# Side-chain swaps in a minibinder against a stress-response A/B barrel protein

A lysine stands out on the helical patch targeted here, a positive charge among acidic and hydrophobic neighbors. It belongs to a stress-response A/B barrel domain-containing protein, and the starting design was a 65-residue minibinder that laid two helices across the patch. All structures and binding effects described here were predicted by computation, and none was measured.

Target sequence: MKKLLLFTLILLSTYTVNAQQEKHKPVLRHVVMFGWKEGTDAAYINKVVTALSDLKHKIPTIKSFEWGTNNSPENLNNGLTHCFILTFSSESDRDAYLIHPDHKAFVALLNPAPEKVTVFDYWANK

Starting binder: QLSPAEQRQVRIEELQRMLVILDQMLADLMEEERQGGDKEAIRQEKEPVIQMVTAADMEIIRLRQ

Predicted structure:
Amino acid sequence: MKKLLLFTLILLSTYTVNAQQEKHKPVLRHVVMFGWKEGTDAAYINKVVTALSDLKHKIPTIKSFEWGTNNSPENLNNGLTHCFILTFSSESDRDAYLIHPDHKAFVALLNPAPEKVTVFDYWANK
Amino acid sequence: QLSPAEQRQVRIEELQRMLVILDQMLADLMEEERQGGDKEAIRQEKEPVIQMVTAADMEIIRLRQ
Repeated sequence: MKKLLLFTLILLSTYTVNAQQEKHKPVLRHVVMFGWKEGTDAAYINKVVTALSDLKHKIPTIKSFEWGTNNSPENLNNGLTHCFILTFSSESDRDAYLIHPDHKAFVALLNPAPEKVTVFDYWANK
Repeated sequence: QLSPAEQRQVRIEELQRMLVILDQMLADLMEEERQGGDKEAIRQEKEPVIQMVTAADMEIIRLRQ
């Protein structure tokens, strides 16, 4: 009985320690939203969306990429119509993205510039 | 005498030369971090460099409009 109880206590303590060690590493979200001046050419906007989407295939630090257009009925988007979410494993990976030659080429494509640009970076919480 | 368009092009070229230096500074800081440097001190050094890179990129876009 004493040896079984001691073994049970040791096993429980090692289990709880291991469970605590399995916390998820957070990821860094880089969120970019664009709004366009009225009358901006739809083909140009699609070119910008395509070029930004293609960076996932060119810049290895991009862990994932998604985008979409606003469909919220609340009218709280403040003129922002396009949202892009890039995921990085670290601030260093995001910073490497910002100076990557392919990112520079994408930025140079922005002519005319979006009328509104919002950027919001955060560590994802569970 | 430089025309307004030529003045904008000269400024763009100045900003591009500055970006080469700033991008290299940021790359060097990222390498120092990878090699085990003080992460918080390096983060504080990177922030103003990133802001200068961003500002220079945005000014180039503005000048090309």

In the starting model, that lysine, target K104, formed salt bridges with binder D23 and D57. The binder's first helix also lay against target S92, D95, A96 and I99, while its second ran from target D95 past V107 to the loop around A113. Each mutant was made from the best design so far and compared with it.

## 1. L26V

Binder L26, in the first helix, rested against target I99. Shortening it to valine was predicted to improve binding, and the swap was kept. V26 still touched I99, so the contacts don't explain the gain, though a more compact side chain may have fitted the space more easily.

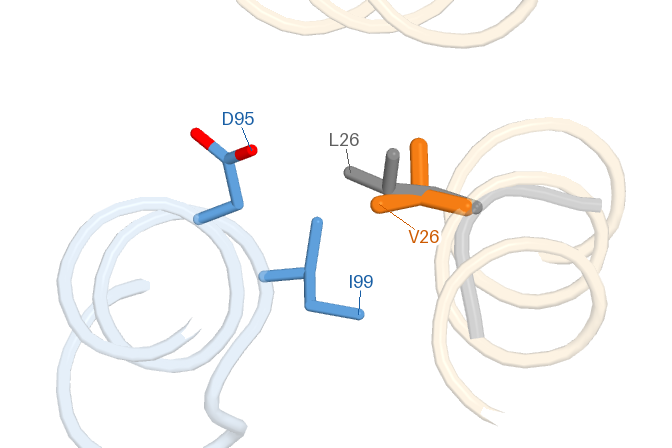
L26V beside target D95 and I99, with the old side chain in gray, the new one in orange and target residues in blue. In every panel, a dashed line is a polar contact in that particular model; only those that persist from model to model count as bonds in the text.

## 2. A27K

Lysine replaced binder A27, a first-helix residue that only grazed target I99. Predicted affinity was essentially unchanged, and alanine stayed. K27 made fuller contact with I99, but binder R43 lost a salt bridge to target E91 and binder D57 slipped off target V107. The gain and losses may have canceled.

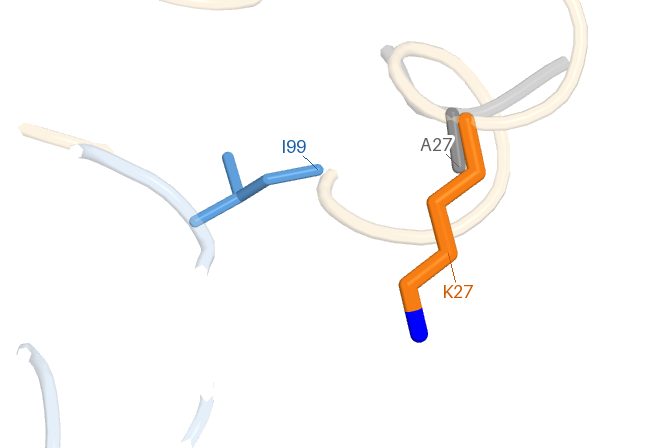
A27K next to target I99.

## 3. M30L

Binder M30, further along the first helix, lay against target D95 and A96. With leucine there, predicted affinity increased sharply, making this the best design so far. L30 held those contacts and added target S92. Leucine probably suited this surface because its branched shape supplies packing with less flexibility to lose than methionine.

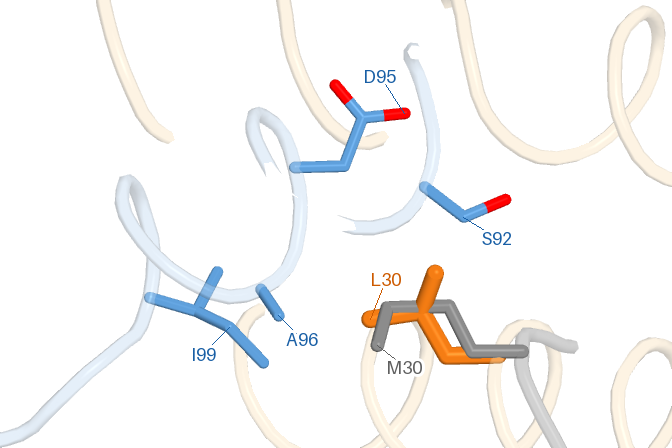
M30L with target S92, D95, A96 and I99.

## 4. D57F

In the second helix, binder D57 paired with target K104 and touched V107. Swapping it for phenylalanine was predicted to impair binding severely, so aspartate remained. F57 still reached V107, but the salt bridge was gone and binder I61 lost contact with target L110. Hydrophobic bulk apparently could not replace a charge partner for the lysine.

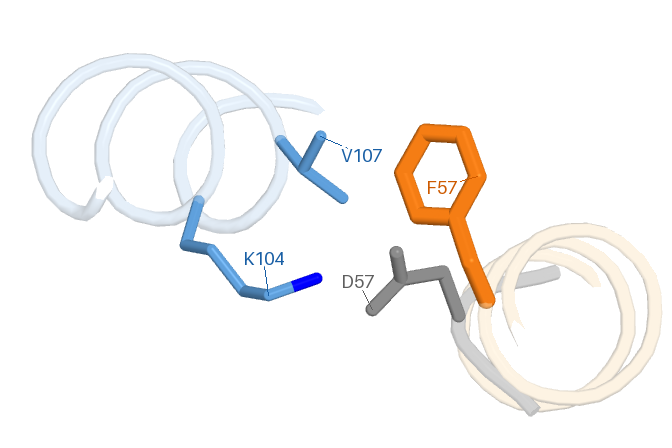
D57F near target K104 and V107.

## 5. L30Y

This mutant put tyrosine in place of binder L30, which sat against target S92, D95 and A96. It scored far below the best design so far and was dropped. Y30 kept S92 and A96 and hydrogen-bonded to target D93, but left D95. Elsewhere, binder K46 gained a hydrogen bond to target S92, and binder D57 lost target V107. The ring likely fitted too poorly for the new hydrogen bonds to compensate.

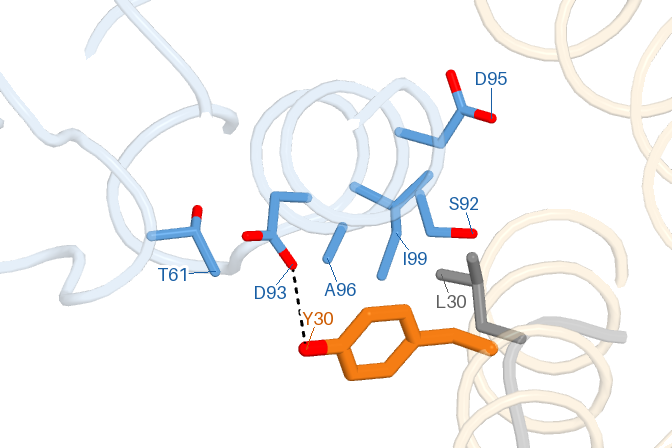
L30Y among target S92, D93, D95, A96 and I99.

## 6. I50L

Binder I50, a second-helix residue touching target D95, became leucine. The swap was computed to be neutral and was not retained. L50 contacted target L98 as well as D95, a reminder that an additional contact need not raise predicted affinity.

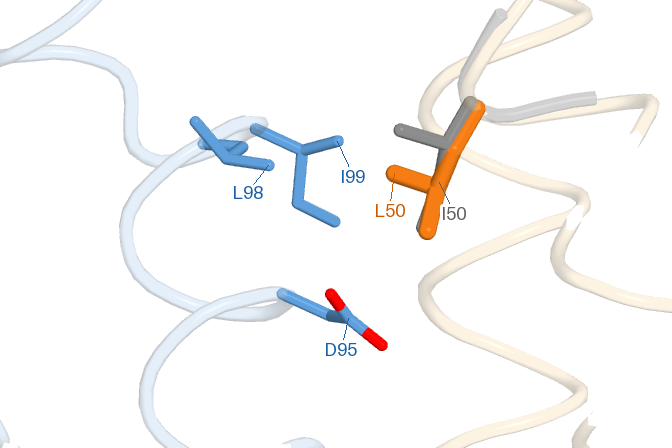
I50L alongside target D95, L98 and I99.

## 7. K46F

From the second helix, binder K46 leaned on target D95 and formed a salt bridge with it. Phenylalanine here was computed to be highly unfavorable, and lysine stayed. F46 touched D95 but offered no charge. Binder R43 took up a salt bridge with D95 and contact with target E91, while coming close to the positive target R94. That rearrangement seems to have been a poor substitute for the original pair.

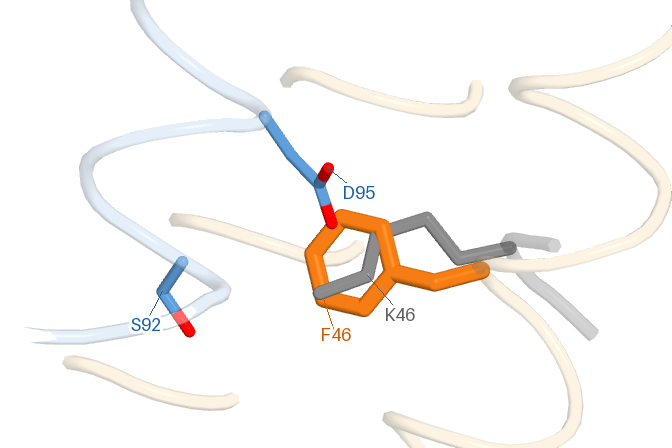
K46F with target S92 and D95.

## 8. Q44K

Binder Q44, in the second helix, had no lasting contact with the target. Changing it to lysine left predicted binding about where it was, so glutamine remained. K44 did not engage the target either, and its charge was presumably too distant to matter.

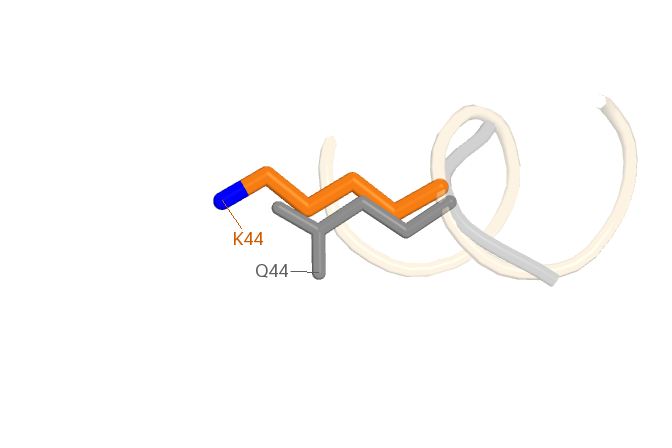
Q44K, with no target residue near enough to be drawn.

## 9. I50W/D57Q

Tryptophan replaced binder I50, which touched target D95, while glutamine replaced binder D57, which paired with target K104 and lay against V107. Predicted affinity decreased steeply, and neither swap was kept.

W50 reached target D95 and L98, but Q57 made no stable contact. Binder K46 lost its packing against D95, and binder I61 came away from target V107 and L110. At the binder's tail, R64 met target N111, and Q65 hydrogen-bonded to the backbone of target P114 and E115. The missing salt bridge is a plausible cause, as with D57F, but the tryptophan's bulk may also have contributed.

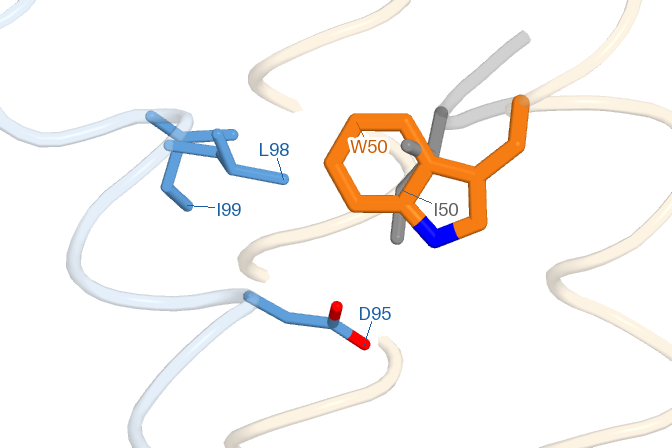
I50W with target D95, L98 and I99.

## 10. I61L

Near the end of the second helix, binder I61 nestled against target V107, L110 and A113. The leucine mutant scored about level with the best design so far and was set aside. L61 touched the same residues, although binder D57 lost contact with V107. This hydrophobic patch seemed to accept either isomer.

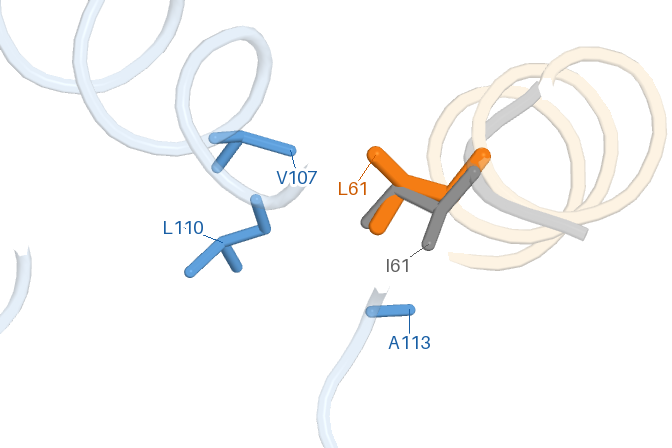
I61L beside target V107, L110 and A113.

## 11. D23F

Binder D23, in the first helix, touched target I99 and formed a salt bridge with K104. A phenylalanine swap was predicted to diminish binding and was discarded. F23 lay against both residues without pairing with the charge. Binder D57 also lost its bridge to K104, and binder I61 left target V107, suggesting that the ring disturbed the wider arrangement around the lysine.

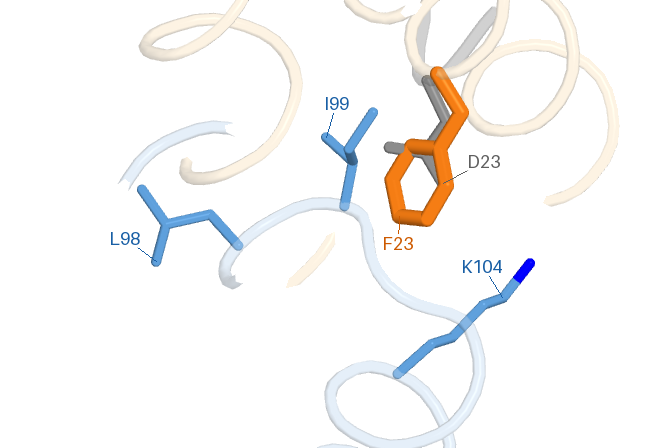
D23F near target L98, I99 and K104.

## 12. K46R/I61V

Binder K46, the salt-bridge partner of target D95, became arginine, and binder I61, which contacted target V107, L110 and A113, became valine. Together the swaps were predicted to boost binding, and both were carried forward.

R46 preserved the packing and salt bridge with D95, while V61 kept L110 and A113. Binder R43 gained contact with target E91, and neither V61 nor binder D57 now touched V107. Arginine's broad charged group may have engaged the aspartate better, or valine may have sat more comfortably by the loop. Neither swap was tried alone, so the credit cannot be assigned.

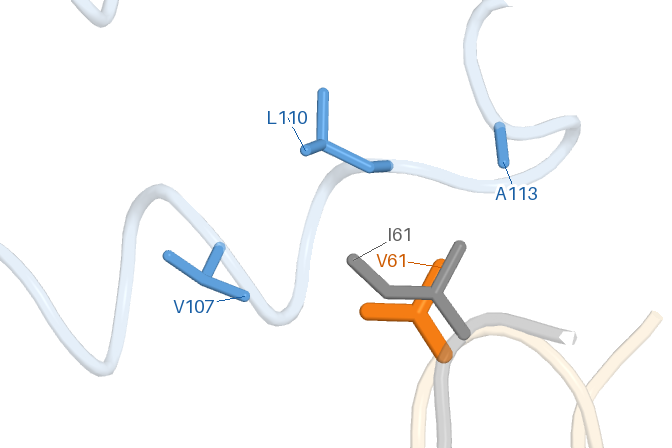
I61V with target V107, L110 and A113.

## 13. L30H

Histidine took the place of binder L30 against target S92, D95 and A96. The change was computed to be unfavorable, and leucine stayed. Like tyrosine, H30 kept S92 and A96 but traded D95 for a hydrogen bond to target D93.

Binder V26 and V53 picked up target D95 and I99, respectively, but binder V61 lost target A113, and binder E47 approached the like-charged target E91. With both rings faring worse, the position appeared to prefer leucine's aliphatic shape.

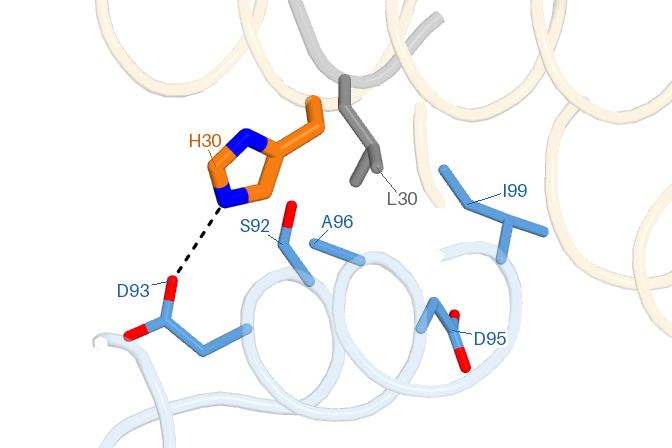
L30H among target S92, D93, D95, A96 and I99.

## 14. D23Y/R46M

This mutant put tyrosine at binder D23, which touched target I99 and paired with K104, and methionine at binder R46, which paired with target D95. It was predicted to diminish binding greatly and went no further.

Y23 rested on I99 and K104, while M46 only brushed D95. Binder D57 regained target V107 but lost its own bridge to K104, and binder R43 moved near the positive target R94. Losing charge pairing at both ends of the patch probably explains the drop, though each swap's share is unknown.

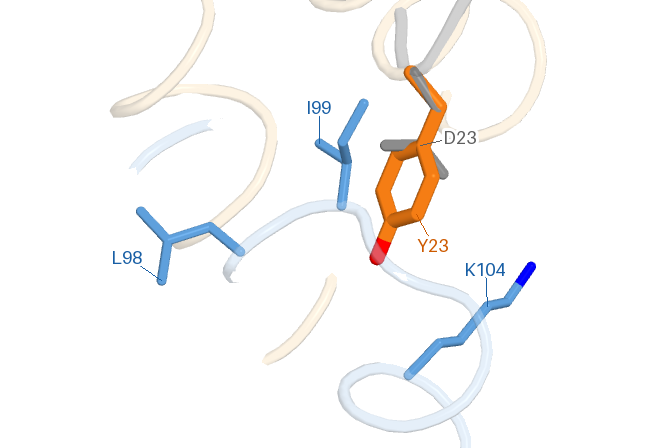
D23Y beside target L98, I99 and K104.

## 15. A41K

Binder A41, early in the second helix, made no persistent target contact. A lysine there had no appreciable effect on predicted affinity and was not adopted. K41 also stayed clear of the target, so, as at position 44, the added charge apparently found no partner.

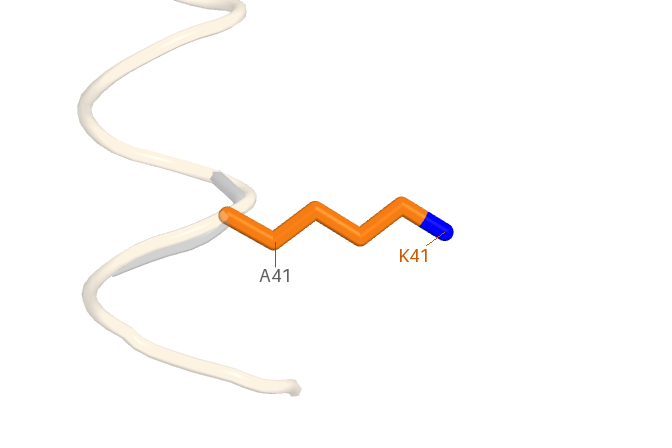
A41K, with no target residue within drawing distance.

## 16. D57E

Binder D57, bridged to target K104, was lengthened to glutamate. The mutant scored on a par with the best design so far, which kept its aspartate. E57 maintained the salt bridge and added contact with target V107. Taken with D57F, this suggested that negative charge mattered more here than exact length or packing against V107.

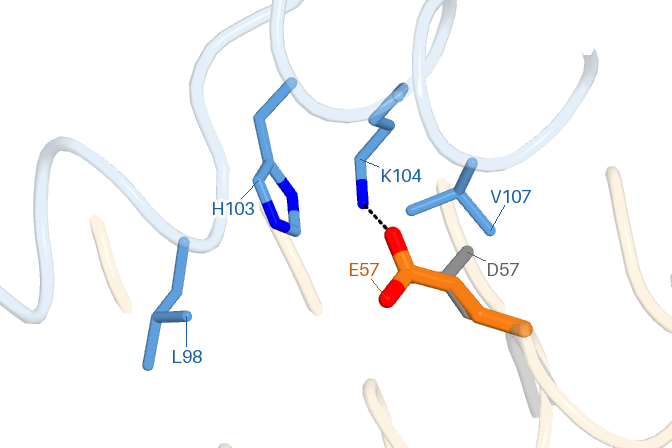
D57E with target L98, H103, K104 and V107.

## 17. D23N

Asparagine replaced binder D23, which lay against target I99 and paired with K104. Predicted affinity decreased, so the swap was dropped. N23 still touched I99, but its link to K104 became a hydrogen bond. Because asparagine is nearly the same size as aspartate, this comparison points fairly directly to the value of the charge.

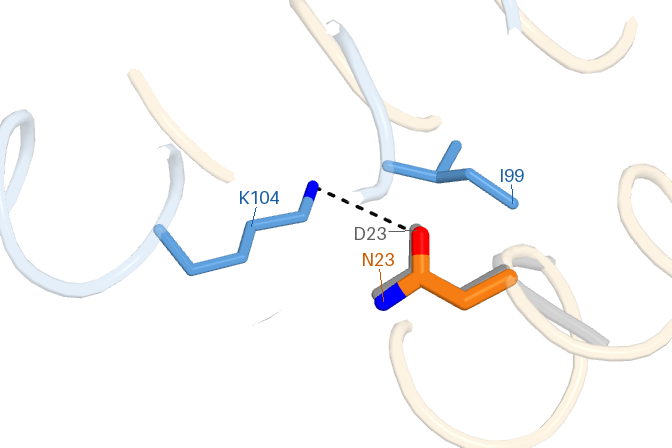
D23N next to target I99 and K104.

## 18. R46N

Binder R46, which ran alongside target D95 and formed a salt bridge with it, was changed to asparagine. This was predicted to impair binding, and arginine remained. N46 hydrogen-bonded to D95 but lost the packing and charge pairing. A short, neutral amide seemed unable to stand in for a long, positive side chain.

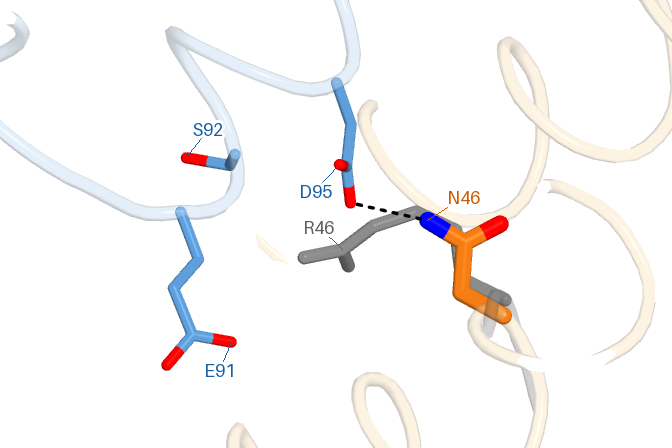
R46N near target E91, S92 and D95.

## The best design and what the target wants

The best design overall was mutant 12, carrying L26V/M30L/K46R/I61V. It scored far above the starting design, and its interface was predicted with confidence.

Final binder: QLSPAEQRQVRIEELQRMLVILDQMVADLLEEERQGGDKEAIRQEREPVIQMVTAADMEIVRLRQ

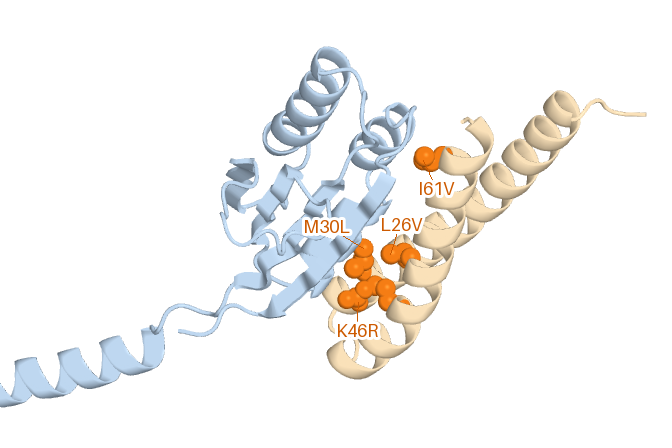
The final complex, with the target in pale blue, the binder in pale orange and side chains that differ from the start as orange spheres.

The predictions favor a binder that matches the site's charges. That means acidic residues facing target K104, with aspartate at binder position 23 and either aspartate or glutamate at 57. It also means a long, positive side chain at binder position 46 for target D95, with arginine scoring best in combination with V61.

Around those charges, the predictions favor modest aliphatic side chains: leucine at binder position 30 against target S92, D95 and A96, and valine at 26 against target I99. Binder position 50 accepted isoleucine or leucine near target D95 and L98, and position 61 accepted either of those or valine by target L110 and A113. Binder E33, R43 and Q65 also contacted target S92, E91 and A113, respectively, but were never varied.

The changes to avoid are neutral replacements at binder positions 23, 46 and 57, and rings at position 30, even where they offer a hydrogen bond. Extra lysines at binder positions 27, 41 and 44 brought no predicted benefit.